The target is chorismate mutase from Alphaproteobacteria.

Target sequence: MGARRKTCKDMNDVRDAIDALDREIVTLLADRLHFIGEAARIKNSRDAVRDEARIEDVIAKIRAAATATGMNPDFIEPLYRDLVERSIAHEFALFDRRHADKGSR

Starting minibinder: GLSEAEELRRYARRQGYGYLDEVEEEARAMLRRLGISDEAIERGFASIERSAQRAFRRYGPEAYIKNLDRQLRALREEAERRLRQ

Co-folded model of the target and the binder:
């Protein structure tokens, strides 16, 4: 179990803890998005951006992480599928921007 | 008799995927060592079974096996990784 899961005295404690965690979560999501950008830079073709087998691998790993931390996998899966879809859309936009530049000299 | 879930697991064993029973038991043991409650462990395996059954209903029995294999291995690997930390 995570050592951070303390009992709170009141709603101020709850809100403070959630606000602190949300700042960490956004930082990690920004880091994750950076690596989506790296994938867009590295991939050779638009067809490589969406990989259905990889999507299901990611989801299996997230569900496993949920179970291994005591979270219900059904809680996190729809959130993470949305994150993955938004990430794919972002990756397409970055890929297309790079290749639009190649079409003009 | 047997539920659809139990029949699908028997089918998987007949197809040579009996080792998944061992993967499941190993993952369960590691999750207990991590201090995960029995309730959360059961919920995790129930969710894997539901996901595999969705794959069956959409794509048939081979998809059931692939989904089950992917998820059980992911769970064992994740539990093992956390025990090393």
């Amino acid at each position: 179990m995570g050592a951070r899961r303390k009992t709170c005295k009141d709603m101020n404690d709850v809100r403070d803890a959630i606000d602190a965690l949300d700042r960490e979560i956004v930082t990690l999501l920004a880091d994750r998005l950076h690596f989506i950008g790296e994938a867009a830079r590295i991939k050779n073709s638009r067809d490589a951006v969406r990989d259905e087998a990889r999507i299901e691998d990611v989801i299996a790993k997230i569900r496993a992480a949920a179970t291994a931390t005591g979270m219900n996998p059904d809680f996190i899966e729809p959130l993470y599928r949305d994150l993955v879809e938004r990430s794919i859309a972002h990756e397409f936009a970055l890929f297309d921007r790079r290749h639009a530049d190649k079409g003009s000299r | 008799g047997l539920s659809e879930a139990e029949e699908l697991r028997r089918y998987a064993r007949r197809q040579g995927y009996g080792y998944l029973d061992e993967v499941e038991e190993e993952a369960r043991a590691m999750l207990r060592r991590l201090g995960i409650s029995d309730e959360a462990i059961e919920r995790g395996f129930a969710s894997i079974e539901r996901s595999a059954q969705r794959a069956f209903r959409r794509y048939g029995p081979e998809a059931y096996i692939k989904n089950l294999d992917r998820q059980l291995r992911a769970l064992r690997e994740e539990a093992e990784r956390r025990l090393r930390q």

None of these binders was made or tested, so every structure and binding effect here is a prediction.

Should I prioritize A74S+L75F over the starting design, the first template? In the binder's helix 4, A74 rests on the target's A60, and L75 on its A64 and T67.

Result: No, predicted binding falls. S74 and F75 keep those contacts, and F75 also reaches R63, but the binder's L31 leaves T67, its I36 leaves T69, and its R43 loses a hydrogen bond to G70. The larger ring may shift the binder, though either swap could be responsible.

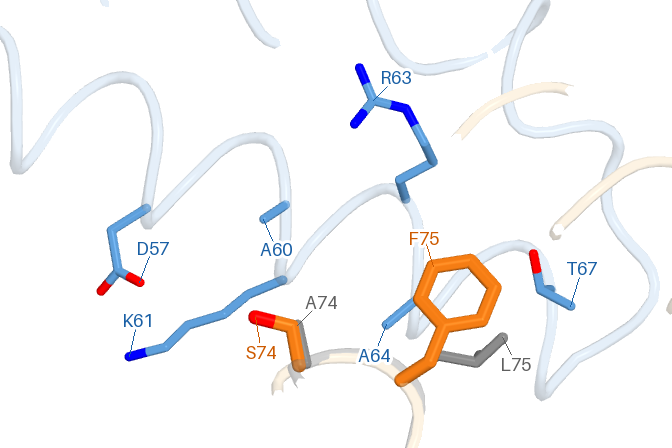
A74S+L75F near target A60, R63, A64 and T67, with old side chains gray, new ones orange and target residues blue. These views use one predicted model apiece and draw its polar contacts as dashes; the text counts only contacts that most of the models share.

Is the target predicted to be bound less tightly after L31F+R70Q? L31, in binder helix 2, lies against the target's T67 and A68, while R70, in helix 4, lies along its E56 and A60.

Result: Yes, less tightly in the prediction. F31 keeps leucine's partners, but Q70 touches only A60, and the binder's I36 loses T69. Removing a long, positive side chain beside acidic E56 plausibly contributes.

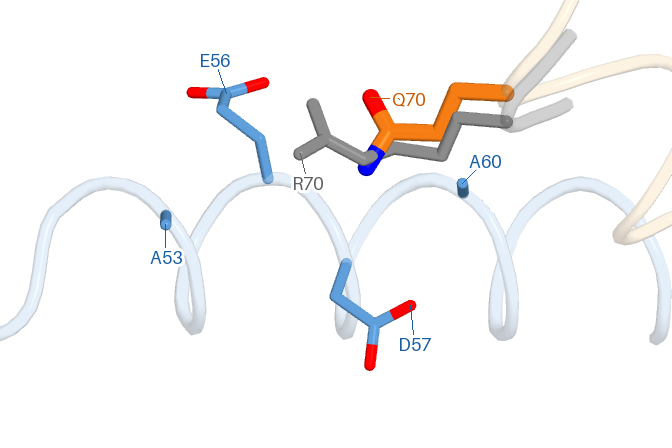
R70Q with target A53, E56, D57 and A60.

Does L31N+A74R weaken or strengthen predicted binding? The binder's L31 covers the target's T67 and A68, and its A74 meets the target's A60.

Result: It greatly weakens predicted binding. The variant has no reliable placement on the target, so its contacts cannot be read. Asparagine puts a polar group on a largely nonpolar patch, and arginine may be too big for a spot where two alanines meet.

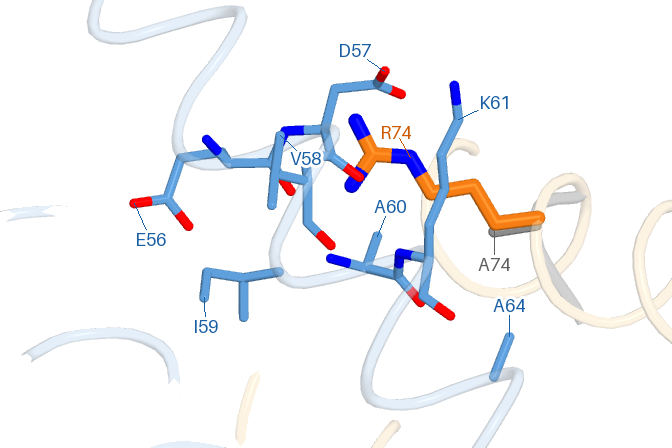
A74R, laid onto the template's pose, near target D57, A60, K61 and A64.

Would you expect S47D+E78W to loosen the binder's hold? S47, in binder helix 3, hydrogen-bonds to the target's R63 and touches P73. E78, in helix 4, lies over the target's A64 and A65.

Result: Yes, the modelled hold loosens sharply, and no dependable binding arrangement emerges. Aspartate might suit R63, but it also brings negative charge near the target's D74. Tryptophan may find little room against the target helix.

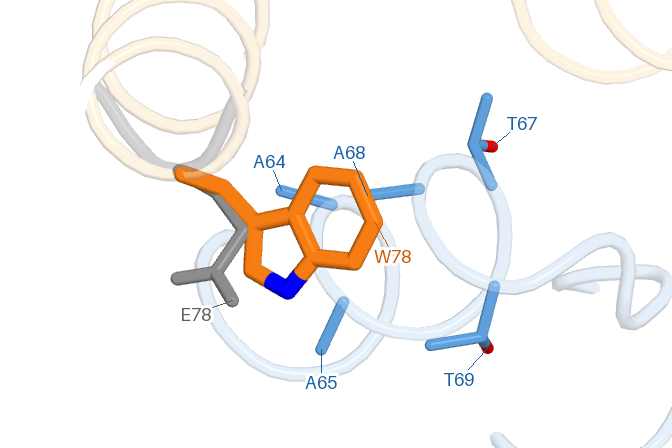
E78W, laid onto the template's pose, near target A64, A65 and A68.

Should I prioritize R43Q+I48T? Both sit in binder helix 3, where R43 hydrogen-bonds to the backbone of the target's G70 and touches N72, and I48 only grazes R63.

Result: Yes, predicted binding rises, and this variant becomes the template. Q43 keeps N72 but gives up the G70 bond, while T48 still just brushes R63. The binder's S47 gains a hydrogen bond to the target's D74, so the smaller side chains may let helix 3 settle better. Neither swap can be credited alone.

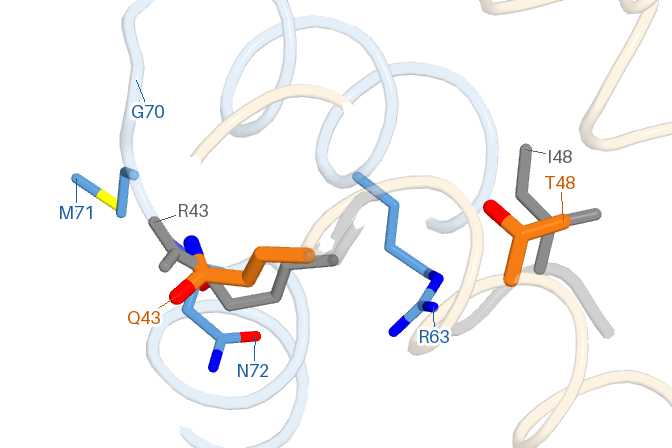
R43Q+I48T with target R63, G70, M71 and N72.

Is the target predicted to be bound less tightly after L75Y+R82E? In binder helix 4, L75 sits on the target's A64 and T67, and R82 skims A65, A68 and T69.

Result: Yes, much less tightly, as modelled. Y75 keeps leucine's partners and adds a hydrogen bond to T67, while E82 has no lasting contact. As with L75F, the binder's L31 loses T67 and its I36 loses T69, which suggests that a ring here displaces neighboring parts of the binder.

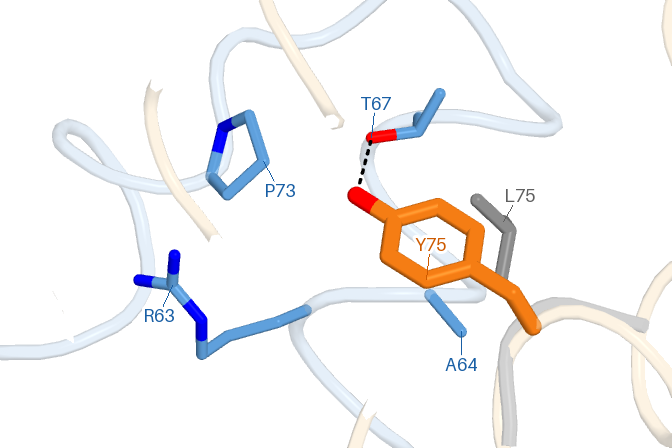
L75Y with target R63, A64, T67 and P73.

Does A74I+E78I weaken or strengthen computed binding? One turn apart on binder helix 4, A74 faces the target's A60, and E78 its A64 and A65.

Result: Predicted binding weakens greatly, and the binder's position becomes uncertain. An alanine-rich surface might seem to invite hydrophobic residues, but isoleucine branches close to the backbone and could hold the two helices apart.

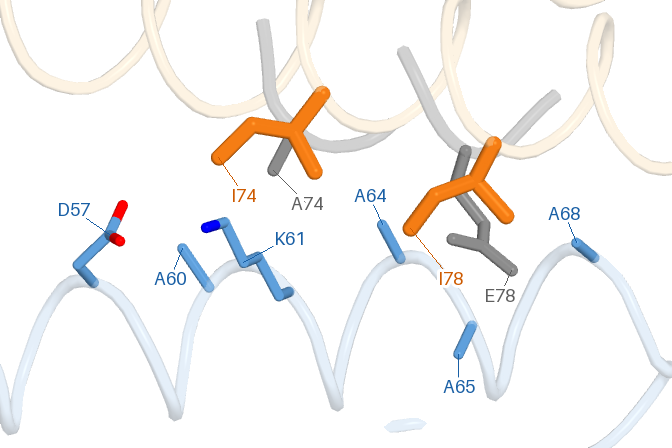
A74I+E78I near target A60, K61, A64 and A65.

Would you expect S51W+Q71L to loosen the hold? S51, in binder helix 3, is at the fringe of the target's R63, while Q71, in helix 4, leans on R63 and hydrogen-bonds to it.

Result: Yes, it loosens in the prediction. W51 reaches the target's E77, L71 touches A60, and the binder's R54 moves away from the like-charged R63. Those apparent benefits may not repay the lost hydrogen bond, which leucine's side chain cannot make.

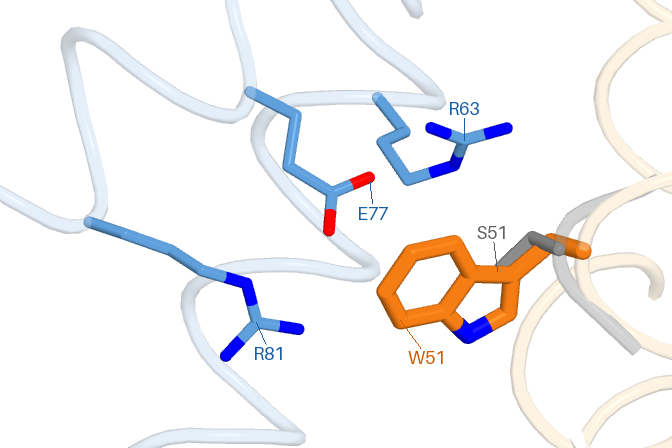
S51W with target R63, E77 and R81.

Should I prioritize I36M+R50P? I36, in a binder loop, nestles against the target's A68 and T69. R50, in helix 3, forms a salt bridge with the target's D74.

Result: No, computed binding falls steeply. M36 keeps only A68, and P50 makes no steady contact. The binder's R54 takes over the bridge to D74, but its Q43 and S47 slip off N72 and P73. Proline lacks a backbone amide hydrogen and probably distorts helix 3, besides removing the charge.

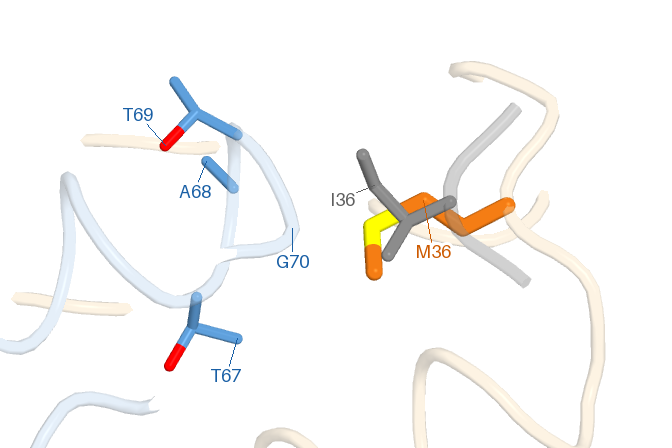
I36M with target T67, A68, T69 and G70.

Is the target predicted to be bound less tightly after L31I+A40D? L31, in binder helix 2, rests on the target's T67 and A68, and A40, early in helix 3, lightly brushes T67 and G70.

Result: No, it is predicted to be bound more tightly, and this variant is the new template. I31 only grazes leucine's partners, but D40 and the binder's I36 now both sit against G70. A closer fit to this target loop may explain the gain, and aspartate often stabilizes the first turn of a helix. The swaps' separate shares are unknown.

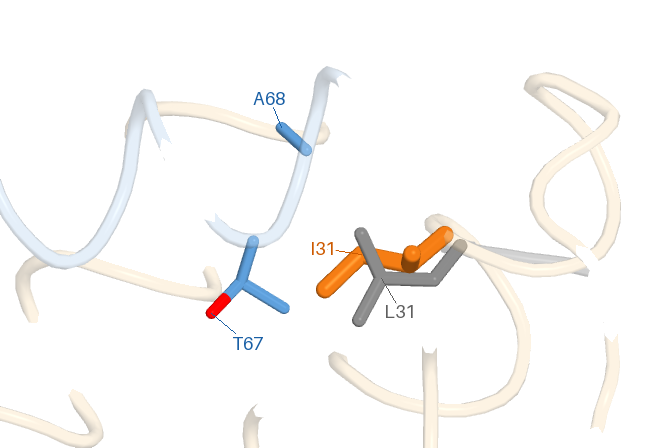
L31I with target T67 and A68.

Does L34M+R50E weaken or strengthen predicted binding? L34, in binder helix 2, has only glancing contact with the target's M1 and A68, while the binder's R50 pairs with the target's D74.

Result: It weakens modelled binding. M34 makes fuller contact with M1 and A68, but E50 puts a negative charge beside D74. That repulsion likely outweighs the added packing, even though the binder's R54 again bridges to D74.

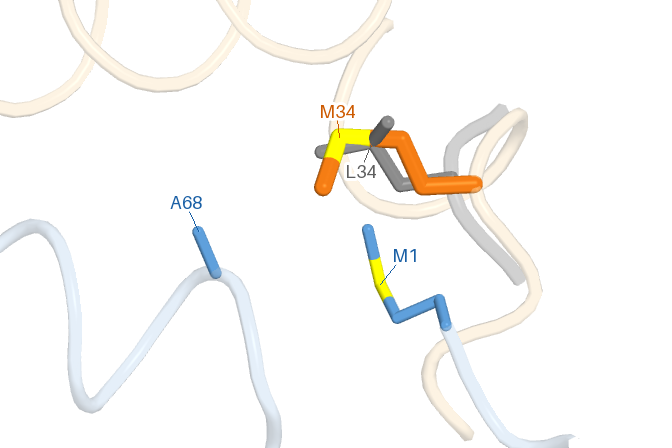
L34M with target M1 and A68.

Would you expect L34Y+E78M to loosen the hold? The binder's L34 skims the target's M1 and A68, and its E78 spans A64 and A65.

Result: Yes, the predicted hold is far looser. Y34 touches A68 and hydrogen-bonds to its backbone, while M78 keeps only A65. The binder's I31 and L75 gain A68, but its I36 loses that residue, R70 loses E56, and Q71 loses its bond to R63. Rearrangement around A68 may pull helix 4 out of place.

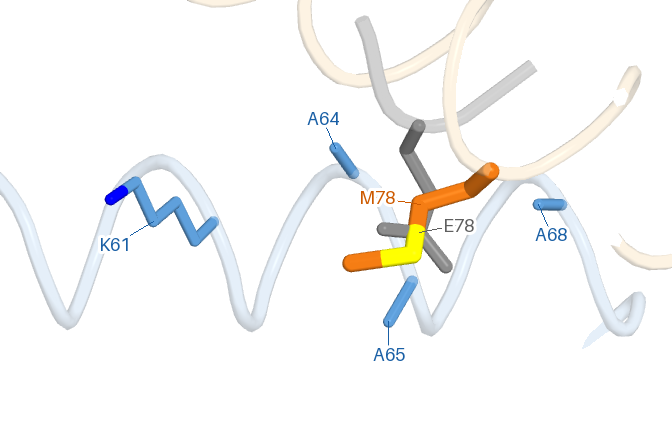
E78M with target K61, A64, A65 and A68.

Should I prioritize R70Q+R82T? In this template's helix 4, R70 lies along the target's E56 and A60 and forms a salt bridge with D57. R82 just reaches A65, A68 and T69.

Result: No, expected binding falls. Q70 retains only A60, and T82 has no steady partner. Both variants carrying R70Q fare worse, which points to the value of positive charge near E56 and D57, although neither tests that swap alone.

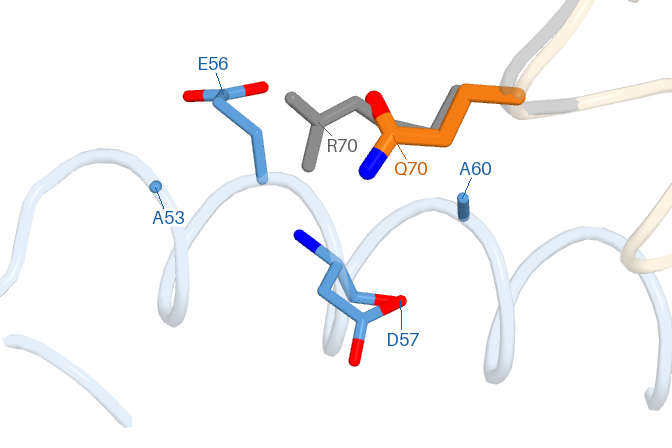
R70Q with target A53, E56, D57 and A60.

Is the target predicted to be bound less tightly after D40T+L75V? D40, in binder helix 3, touches the target's G70, and L75, in helix 4, covers its A64 and T67.

Result: Yes, far less tightly in the model. Both new residues keep those partners, yet the binder's I36 loses A68, Q43 loses N72, and A74 loses A60. Valine is shorter and less suited to a helix than leucine. Since rings at 75 also accompany losses, leucine's particular shape may matter.

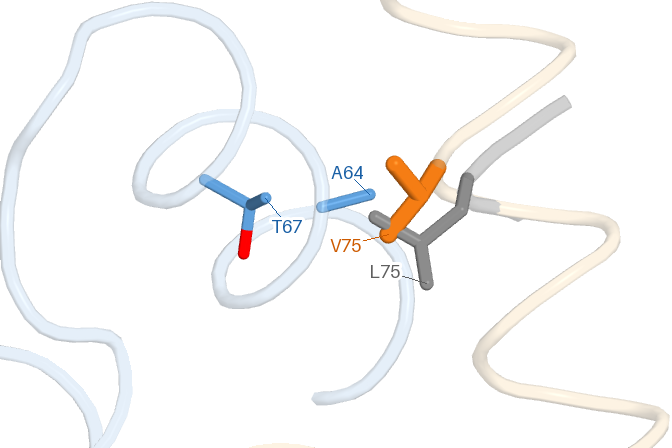
L75V with target A64 and T67.

Does G44I+R50M weaken or strengthen modelled binding? In binder helix 3, G44 passes close to the target's T67 and P73, and R50 bridges to its D74.

Result: Computed binding weakens greatly, with no trustworthy placement of the binder. Isoleucine adds bulk where glycine may be allowing a close approach, and methionine cannot form the salt bridge. Either change could account for the loss.

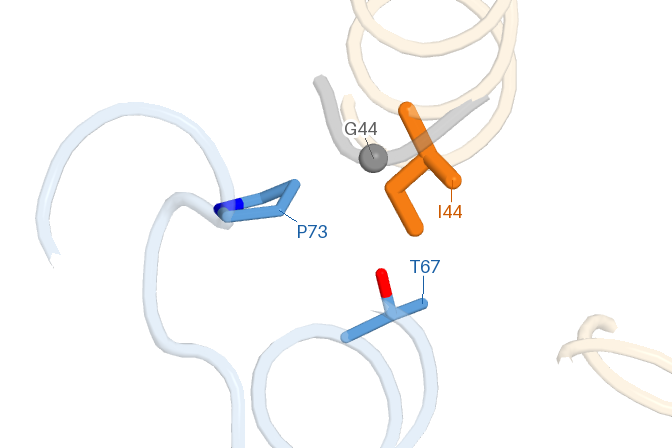
G44I with target T67 and P73.

Would you expect Q43R+F45A to loosen the hold? In binder helix 3, Q43 lies against the target's N72, and F45 makes faint contact with T67.

Result: Yes, the predicted hold loosens. R43 touches N72 without regaining its original bond to G70, and A45 has no steady contact. These small differences explain little. Glutamine may fit better at 43, or the phenylalanine may support the binder's own core.

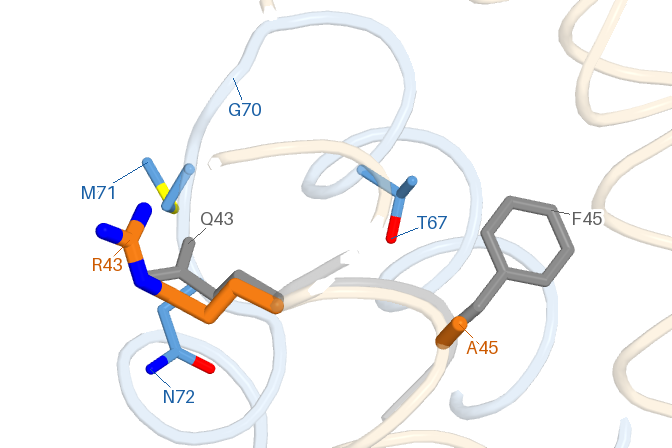
Q43R+F45A with target T67, G70, M71 and N72.

The best design overall carries L31I+A40D+R43Q+I48T. It has a confidently modelled interface and is predicted to bind far better than the start.

Final sequence: GLSEAEELRRYARRQGYGYLDEVEEEARAMIRRLGISDEDIEQGFASTERSAQRAFRRYGPEAYIKNLDRQLRALREEAERRLRQ

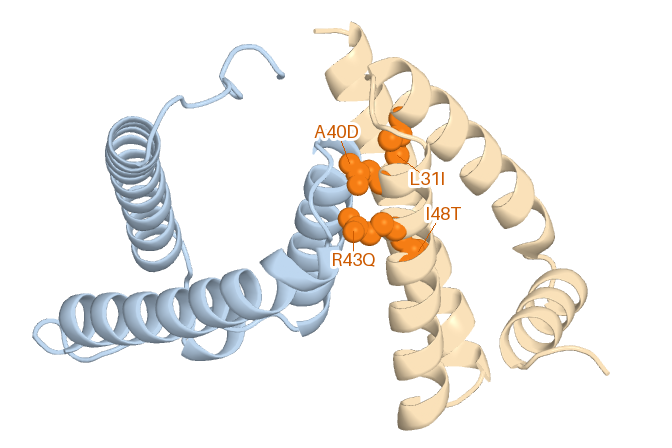
The final complex, with the target pale blue, the binder pale orange, and side chains that differ from the start as orange spheres.

Because every variant pairs its swaps, preferences at single positions are inferences. Against the target helix bearing A60, A64, A65 and T67, the predictions favor a close fit from binder helix 4, with small alanine at 74, leucine at 75 and glutamate at 78. At the target's A68 to N72, they favor the binder's I36, D40 and Q43, accompanied by I31 and T48.

They also favor matched polar partners: binder R70 for target D57, binder R50 for target D74, and hydrogen-bonding side chains at binder 47 and 71 for target R63. They disfavor rings or valine at binder position 75, added bulk at 44 or 74, hydrophobic replacements at 78, and loss of the positive charge at 50 or 70. A new contact at one position is no sign of better predicted binding when established contacts elsewhere give way.